Q: The target is a GDSL-type esterase/lipase family protein from Lactococcus: MVLHGINGDDTYGGLLRLKYVLEEEADLNFIFFGANDASPYHLIRPAEFRENLLKMISQLGVERTVLITPPFYNDDEPTHYSKLSEVELFREVILNLGKEKSLKVIDIFQIMKSSENPKNLLRADGLHFTSRAYELLVREILSVIKNP

The starting design is an 87-residue minibinder: NDGREIFKRMLQEAIEEEAKNNNDEELLNRKITIVGVPGPDEELLRRMKEEGLSEEEAEEILEEFQELYEEYRKELAEEVEDEEEEQ

Predicted starting complex, target first:
Amino acid sequence: MVLHGINGDDTYGGLLRLKYVLEEEADLNFIFFGANDASPYHLIRPAEFRENLLKMISQLGVERTVLITPPFYNDDEPTHYSKLSEVELFREVILNLGKEKSLKVIDIFQIMKSSENPKNLLRADGLHFTSRAYELLVREILSVIKNP
Amino acid sequence: NDGREIFKRMLQEAIEEEAKNNNDEELLNRKITIVGVPGPDEELLRRMKEEGLSEEEAEEILEEFQELYEEYRKELAEEVEDEEEEQ
């Protein structure tokens, strides 16, 4: 298992590094963007996010690509980061691509939001995952790996 | 980055435990990548958390990062065009 991620990363950054991802020749590639793309300072529109994801899917292959939605945030905490409503727009792009291309999708946003206490899945800053949030994501990834 | 290391460790341990419990060696051999991990821009967060920051100063920092990402995207677009012309 190899991680290709940088903090603050968006789909443009993902495209720059895609050649290194392709060199791994992995059986499955989990694509986990949207949180930073939705931010007010990256200035990425949902249409651009969609096009960037399509470029990644085209190169990786539909059968080897799994999309993960951006996560739920606790926006009761003051942050100068993404609005939850903006994150949901980018989540919808991923869900629509999953349907259009018959891709596997992990809707981690919905899984977190439907938990009994969704806000407790996040640390005090409302952004970083607790161990419990990581456990939810790990379970979903493992489920896909087991049933490719 | 503490969160990514926790995630990596938890996923690897979960894969190993599942393979052991089901005697599934093929699961251990399956190669996966995770591309992009949801982490905030740490430099932006560091600057936004500075003590005594006014609302006006916060807006200026956000505008600065907007400009950086606009410039970054322009450079990426130019690199793609140059590579296409070399073909």
């Amino acid at each position: 298992m190899v991680l290709h991620g940088i903090n603050g990363d968006d789909t443009y950054g993902g495209l720059l590094r895609l050649k290194y991802v392709l060199e791994e020749e992995a059986d499955l590639n989990f694509i986990f963007f949207g949180a930073n793309d939705a931010s007010p300072y990256h200035l990425i529109r949902p249409a651009e996010f969609r096009e960037n994801l399509l470029k990644m899917i085209s190169q990786l292959g539909v059968e080897r690509t799994v999309l993960i939605t951006p996560p739920f945030y606790n926006d009761d905490e003051p942050t100068h980061y993404s609005k939850l409503s903006e994150v949901e727009l980018f989540r919808e792009v991923i869900l629509n691509l999953g349907k259009e291309k018959s891709l596997k999708v992990i809707d981690i946003f919905q899984i977190m939001k439907s938990s009994e206490n969704p806000k407790n899945l996040l640390r005090a800053d409302g952004l970083h995952f607790t161990s419990r949030a990581y456990e939810l994501l790990v379970r979903e990834i493992l489920s896909v790996i087991k049933n490719p | 980055n503490d969160g990514r290391e926790i995630f990596k460790r938890m996923l690897q341990e979960a894969i190993e435990e599942e393979a052991k419990n089901n005697n599934d060696e093929e699961l251990l051999n399956r190669k996966i990548t995770i591309v992009g991990v949801p982490g905030p821009d740490e430099e932006l967060l560091r600057r936004m958390k500075e003590e005594g920051l006014s609302e006006e100063e916060a807006e200026e920092i956000l505008e600065e990062f907007q400009e950086l990402y606009e410039e970054y995207r322009k450079e990426l677009a130019e690199e793609v065009e140059d590579e296409e012309e070399e073909q």

Where do they meet?

A: The binder's first helix lies against the target helix bearing Tyr134, Val138 and Ile145. Binder residues 32 to 35 form a strand, pairing with target Val2 and His4 on one side and Leu28 to Phe32 on the other. The binder's fourth helix covers target Tyr12, Leu16 and Tyr41. All structures and outcomes here are computed predictions about the interface, not measurements. Each trial alters the template, the best design so far.

Q: The first trial makes Glu18 to Ala and Arg30 to His. Glu18 forms a salt bridge with target Lys146, and Arg30 hydrogen-bonds to the backbone of target Ile145. What happens?

A: The pair is predicted to be deleterious. Ala18 has no charge for the bridge and His30 loses the backbone bond; either loss could be responsible.

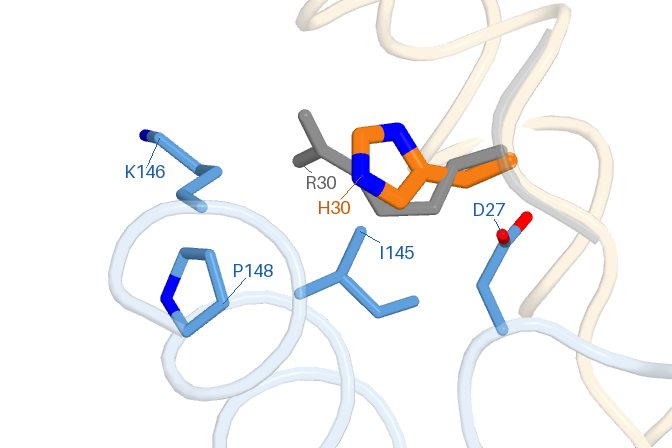
Arg30 to His near target Asp27 and Ile145, with the old side chain gray, the new one orange and target residues blue. In every panel, a dashed line is a polar contact in that particular model; only those that persist from model to model count as bonds in the text.

Q: What about Ile6 to Arg with Asn29 to Arg? Ile6 rests on target Tyr134, and Asn29 grazes target Asp27.

A: The calculation is indifferent, so the template stays. Arg6 still covers Tyr134, though near the like charge of target Arg123, and Arg29 remains peripheral.

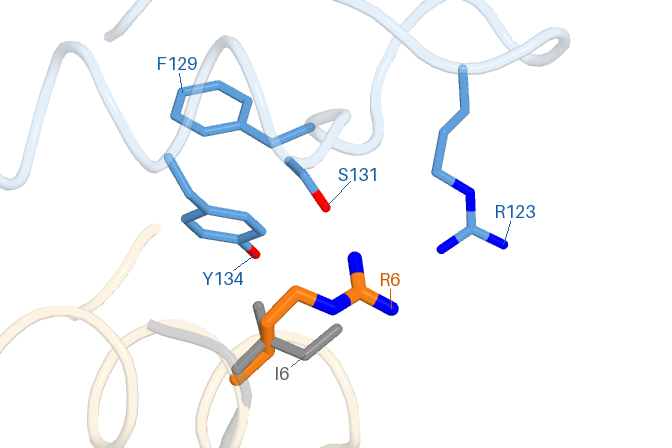
Ile6 to Arg beside target Arg123 and Tyr134.

Q: Next come Leu11 to Ala and Ile32 to Leu. Leu11 contacts target Met1, Val138 and Ile141; Ile32 contacts target Met1, Phe30 and Ile145.

A: This is expected to reduce affinity. Ala11 falls short of Ile141, and Leu32 trades Phe30 for target Leu28. The hydrophobic patch is probably less well filled.

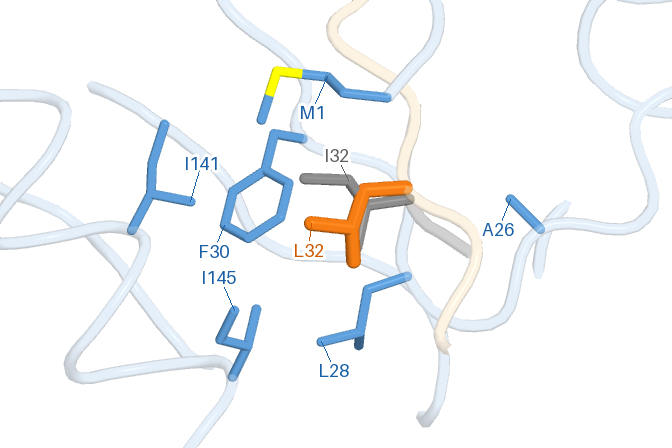
Ile32 to Leu among target Met1, Leu28, Phe30 and Ile145.

Q: And Glu18 to Asp with Val35 to Leu? Glu18 pairs with target Lys146, while Val35 sits against target Val21, Ile31 and Phe33.

A: The predicted effect is neutral. The shorter acid keeps the salt bridge, and Leu35 also reaches target His4 and Gly14, to no apparent advantage.

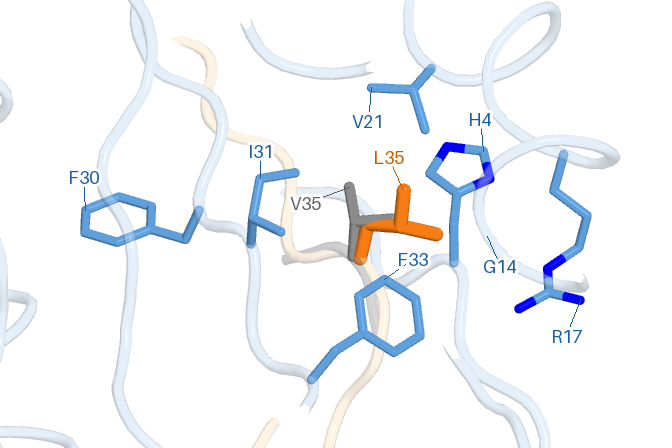
Val35 to Leu near target His4, Gly14, Val21 and Phe33.

Q: Suppose Glu18 to Asp, again at the Lys146 bridge, accompanies Lys8 to Trp. Lys8 lies on target Met1 and Leu3.

A: Again the calculation sees little difference. Trp8 adds contact with target Val2, and Asp18 holds the bridge, suggesting that charge matters more than length at 18.

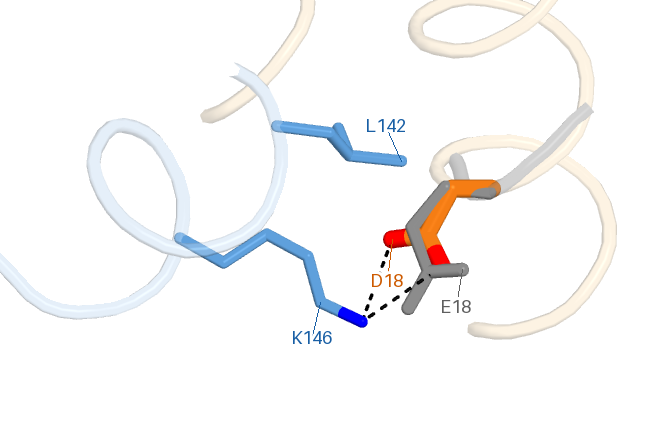
Glu18 to Asp beside target Leu142 and Lys146.

Q: How do Leu11 to Phe and Tyr72 to Ile fare? Leu11 sits in the patch around target Val138. Tyr72 touches target Tyr12 and Leu16 and hydrogen-bonds to the Gly13 backbone.

A: They are disfavored by the calculation. Phe11 reaches target Ile145, but binder Ile15 loses that contact, and Ile72 has no steady partner. Crowding at one site or a gap at the other could explain it.

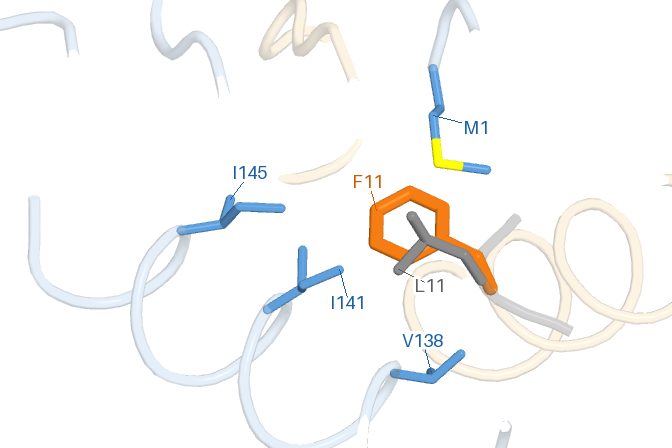
Leu11 to Phe among target Met1, Val138, Ile141 and Ile145.

Q: Now take Asp2 to Asn, Leu27 to Gln and Glu70 to Ile. Asp2 has no regular partner, Leu27 leans on target Ile145 and Lys146, and Glu70 on target Leu43.

A: These are predicted to be strongly deleterious, and the binder cannot be placed reliably. Making Leu27 polar might weaken hydrophobic packing, but no contacts are available to explain the result.

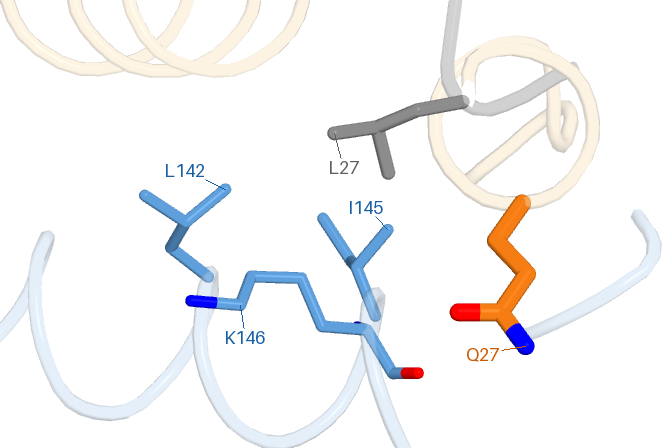
Leu27 to Gln near target Leu142, Ile145 and Lys146.

Q: What of Val35 to Asn, Tyr72 to Ile and Leu76 to Tyr? Val35 faces target Val21, Ile31 and Phe33, while Tyr72 and Leu76 share target Tyr12 and Leu16.

A: The combination is predicted to be beneficial and becomes the template. Asn35 keeps its neighbors and adds a hydrogen bond to the target Phe30 backbone. Ile72 touches only Tyr12, while Tyr76 extends to target Leu15. The larger ring may compensate for shrinking residue 72, though no substitution is isolated.

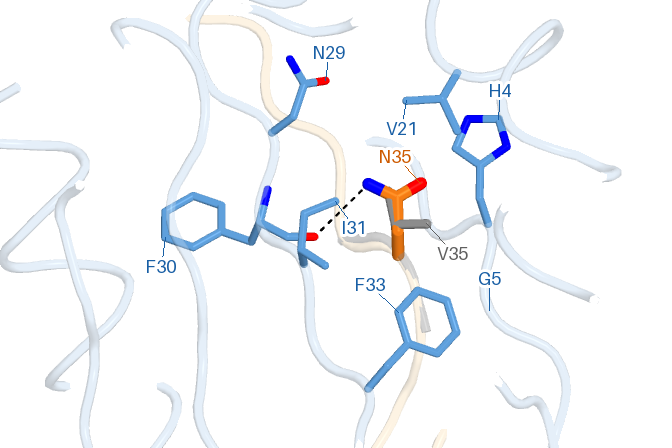
Val35 to Asn near target Val21, Phe30, Ile31 and Phe33.

Q: On that template, what do Asn35 to Phe and Arg73 to Ile do? Asn35 has its Phe30 bond; Arg73 lies on target Tyr12 and bonds to the His42 backbone.

A: They are expected to lower affinity. Phe35 touches more of the target, including Arg17 and Leu18, but Ile73 only brushes target Leu16. Both side-chain hydrogen bonds disappear, which may outweigh the added packing.

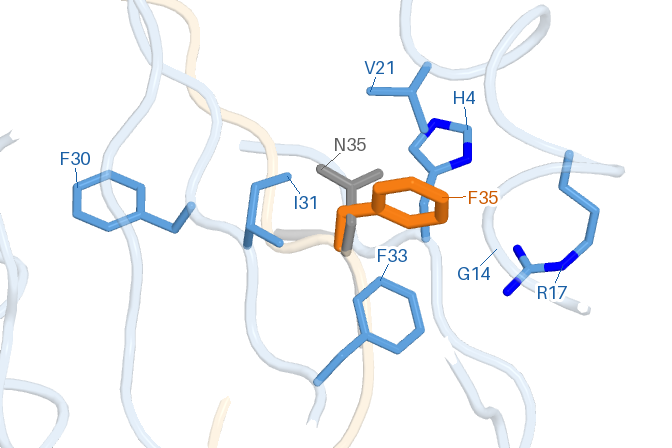
Asn35 to Phe among target His4, Arg17, Val21 and Phe33.

Q: And Asn35 to Ile with Arg73 to Phe, replacing the same partners of target Phe30 and His42?

A: The calculation disfavors this heavily. Ile35 loses contact with target Ile31, and Phe73 leaves Tyr12 for Leu16. Neither can donate a side-chain hydrogen bond, a plausible cost, although the contacts do not explain the larger drop.

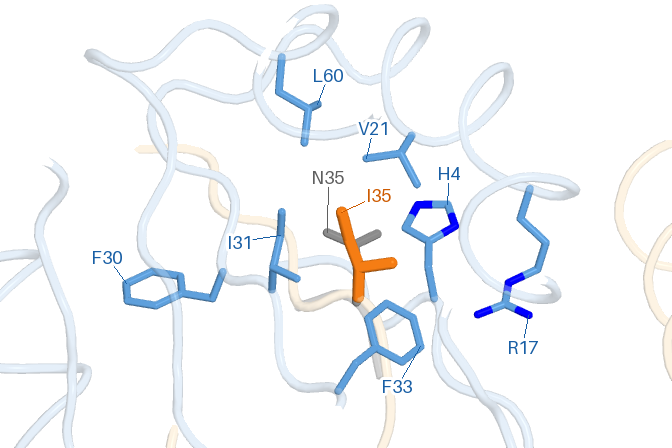
Asn35 to Ile near target Val21, Phe30, Ile31 and Phe33.

Q: What if Asn35 to Val and Tyr76 to Leu restore the starting residues? Asn35 bonds to target Phe30, and Tyr76 covers target Tyr12, Leu15 and Leu16.

A: The reversal is predicted to be deleterious. Val35 lacks the side-chain bond, and although Leu76 keeps the same neighbors, binder Ile72 loses Tyr12. The earlier gain therefore seems to need Asn35, Tyr76 or both.

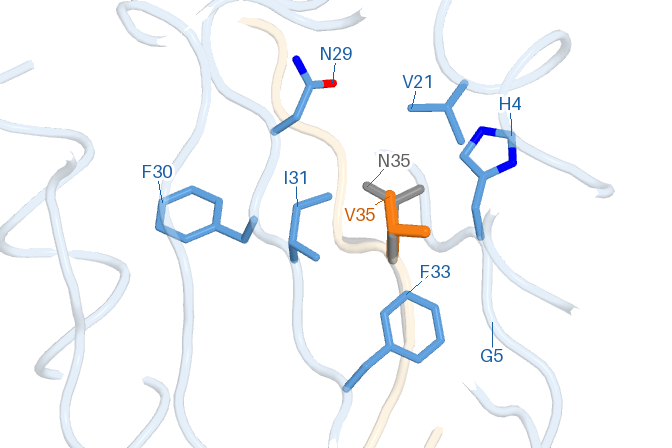
Asn35 to Val near target His4, Val21 and Phe30.

Q: Consider Gln66 to Met and Glu79 to Tyr. Gln66 hydrogen-bonds to the target Pro40 backbone, and Glu79 forms a salt bridge with target Lys19.

A: This comes out neutral in the calculation. Both polar links go, but Met66 still rests on target Tyr41 and Leu43, and Tyr79 lies against Lys19. Packing may make up the difference.

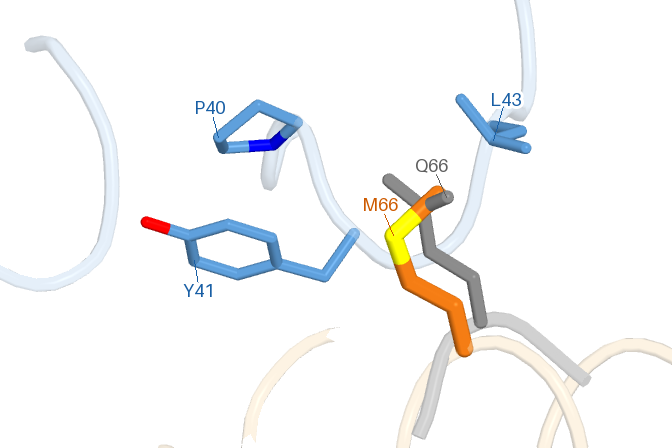
Gln66 to Met beside target Pro40, Tyr41 and Leu43.

Q: How about Lys8 to Gln, Thr33 to His and Pro40 to Thr? Lys8 touches target Leu3, Thr33 hydrogen-bonds to target Asn29, and Pro40 sits against target Tyr81 and His128.

A: Affinity is expected to fall. The binder shifts, His33 bonds to target Glu24 instead, and binder Lys31 loses its salt bridge to that residue. Gln8 adds target Met1, while Thr40 leaves both rings. Bulk in the strand or loss of the rigid proline may disturb the fit.

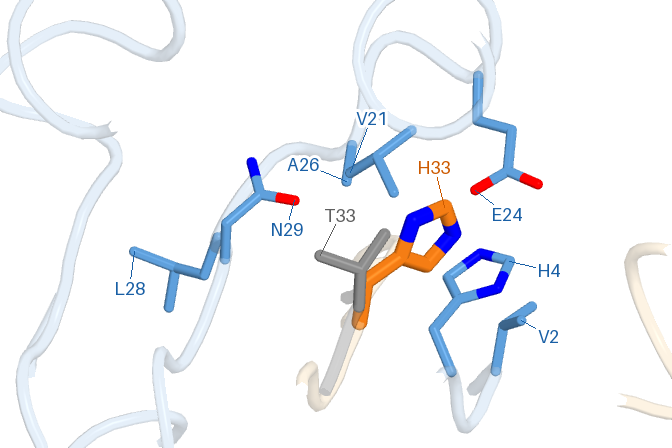
Thr33 to His near target Val2, Glu24, Ala26 and Asn29.

Q: Then come Val37 to Met and Gly39 to Glu, in the loop after the strand. Val37 skims target Asn7 and Phe32; Gly39 makes backbone bonds to target Gly8 and Asn36.

A: The calculation favors them, and both enter the template. Met37 settles on target Gly5 and Ile6. Glu39 keeps the backbone bonds and adds hydrogen bonds to target Asn7, Tyr134 and the Phe129 backbone. The longer side chains appear to fill underused space.

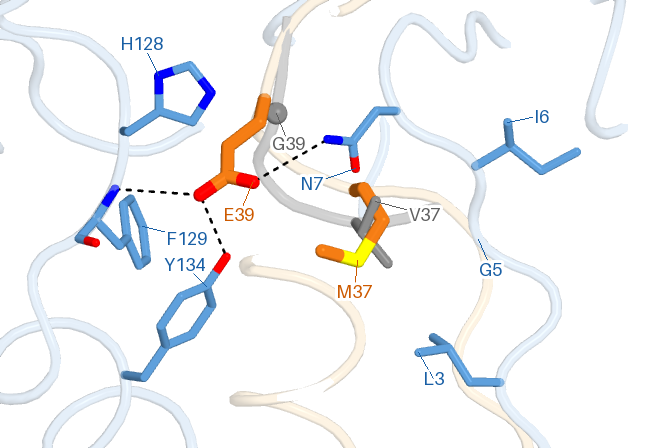
Gly39 to Glu and Val37 to Met near target Gly5, Ile6, Asn7 and Tyr134.

Q: What follows from Arg4 to Gln and Met37 to Phe? Arg4 bonds to the backbone of target Leu3 and Gly5, and Met37 touches target Gly5 and Ile6.

A: This pair is expected to enhance affinity and is carried forward. Gln4 bonds to Gly5 and target Asn7. Phe37 meets target Tyr134 and makes backbone bonds to target Phe32 and Asn36. Aromatic packing and a better-anchored loop may both help, even though binder Asn35 loses its side-chain bond to Phe30.

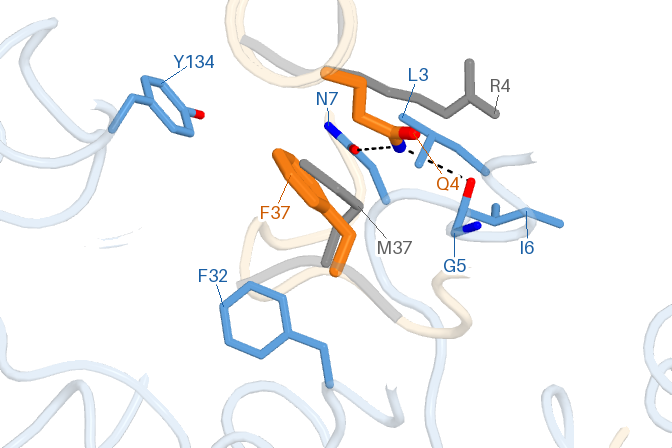
Met37 to Phe and Arg4 to Gln near target Gly5, Asn7, Phe32 and Tyr134.

Q: And Gln12 to Glu, Lys31 to Arg and Pro38 to Phe? Gln12 touches target Met1, Lys31 pairs with target Glu24, and Pro38 contacts target Phe32 and Pro71.

A: They are predicted to be neutral. Glu12 and Arg31 keep those partners. Phe38 also reaches target Phe129 and Tyr134, but binder Phe37 loses its Asn36 bond, perhaps offsetting the gain.

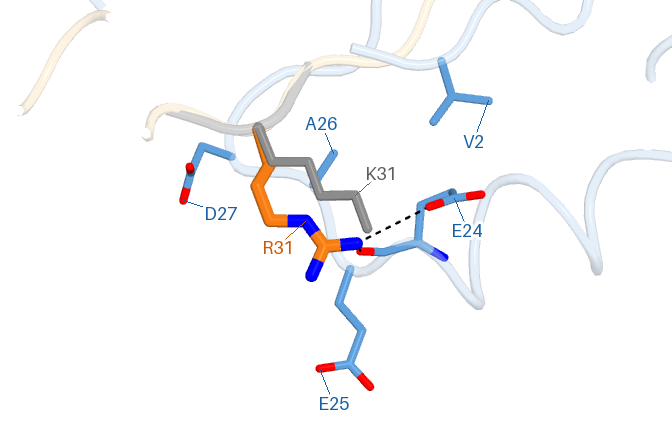
Lys31 to Arg beside target Glu24, Ala26 and Asp27.

Q: What about Gly3 to Asp with Met48 to Leu? Gly3's backbone bonds to target Tyr134, and Met48 spans target Tyr41, Thr79 and Tyr81.

A: The calculation has no clear preference, and the template stands. Asp3 gains a salt bridge with target Arg123 but drops the backbone bond, while Leu48 retains only Tyr81. Gains and losses may cancel.

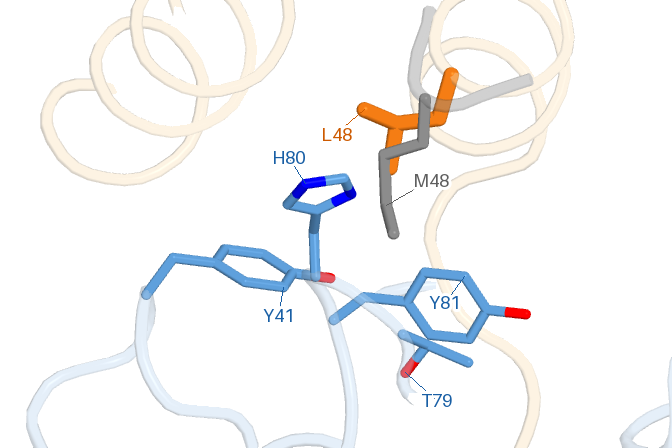
Met48 to Leu near target Tyr41, Thr79 and Tyr81.

Q: Which design is best overall?

A: It carries Arg4 to Gln, Val35 to Asn, Val37 to Phe, Gly39 to Glu, Tyr72 to Ile and Leu76 to Tyr. The calculation strongly favors it over the start and models its interface confidently.

Its sequence is: NDGQEIFKRMLQEAIEEEAKNNNDEELLNRKITINGFPEPDEELLRRMKEEGLSEEEAEEILEEFQELYEEIRKEYAEEVEDEEEEQ

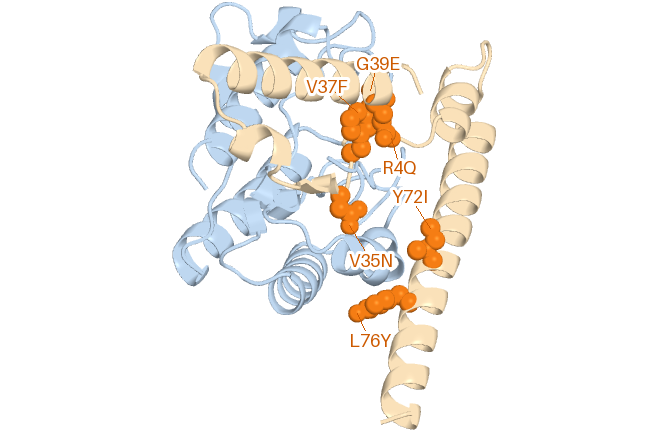
The whole final complex, with the target pale blue, the binder pale orange and side chains that differ from the start as orange spheres.

Q: So what does this target want from a binder?

A: The predictions favor a strand paired on both edges, with small polar Thr33 and Asn35. Beside it, binder Phe7, Leu11, Ile15, Leu27 and Ile32 supply hydrophobic cover around target Val138, Ile141 and Ile145. Favored too are an aromatic residue at 37 against target Tyr134, hydrogen-bonding side chains at 4 and 39 for target Asn7, and Tyr76 with Ile72 over target Tyr12.

Designs fare better in the calculation when they keep an acid at 18 for target Lys146, a base at 31 for target Glu24, and arginines at 30 and 73 to bond with the target backbone. They fare worse with Ala or Phe at 11, Gln at 27, His at 33, Thr at 40 or hydrophobic replacements for Arg73. These substitutions all come in groups, so each warning is tentative. Extra contact alone is no guide: larger rings at 8, 35 and 38 touch more of the target without a predicted gain.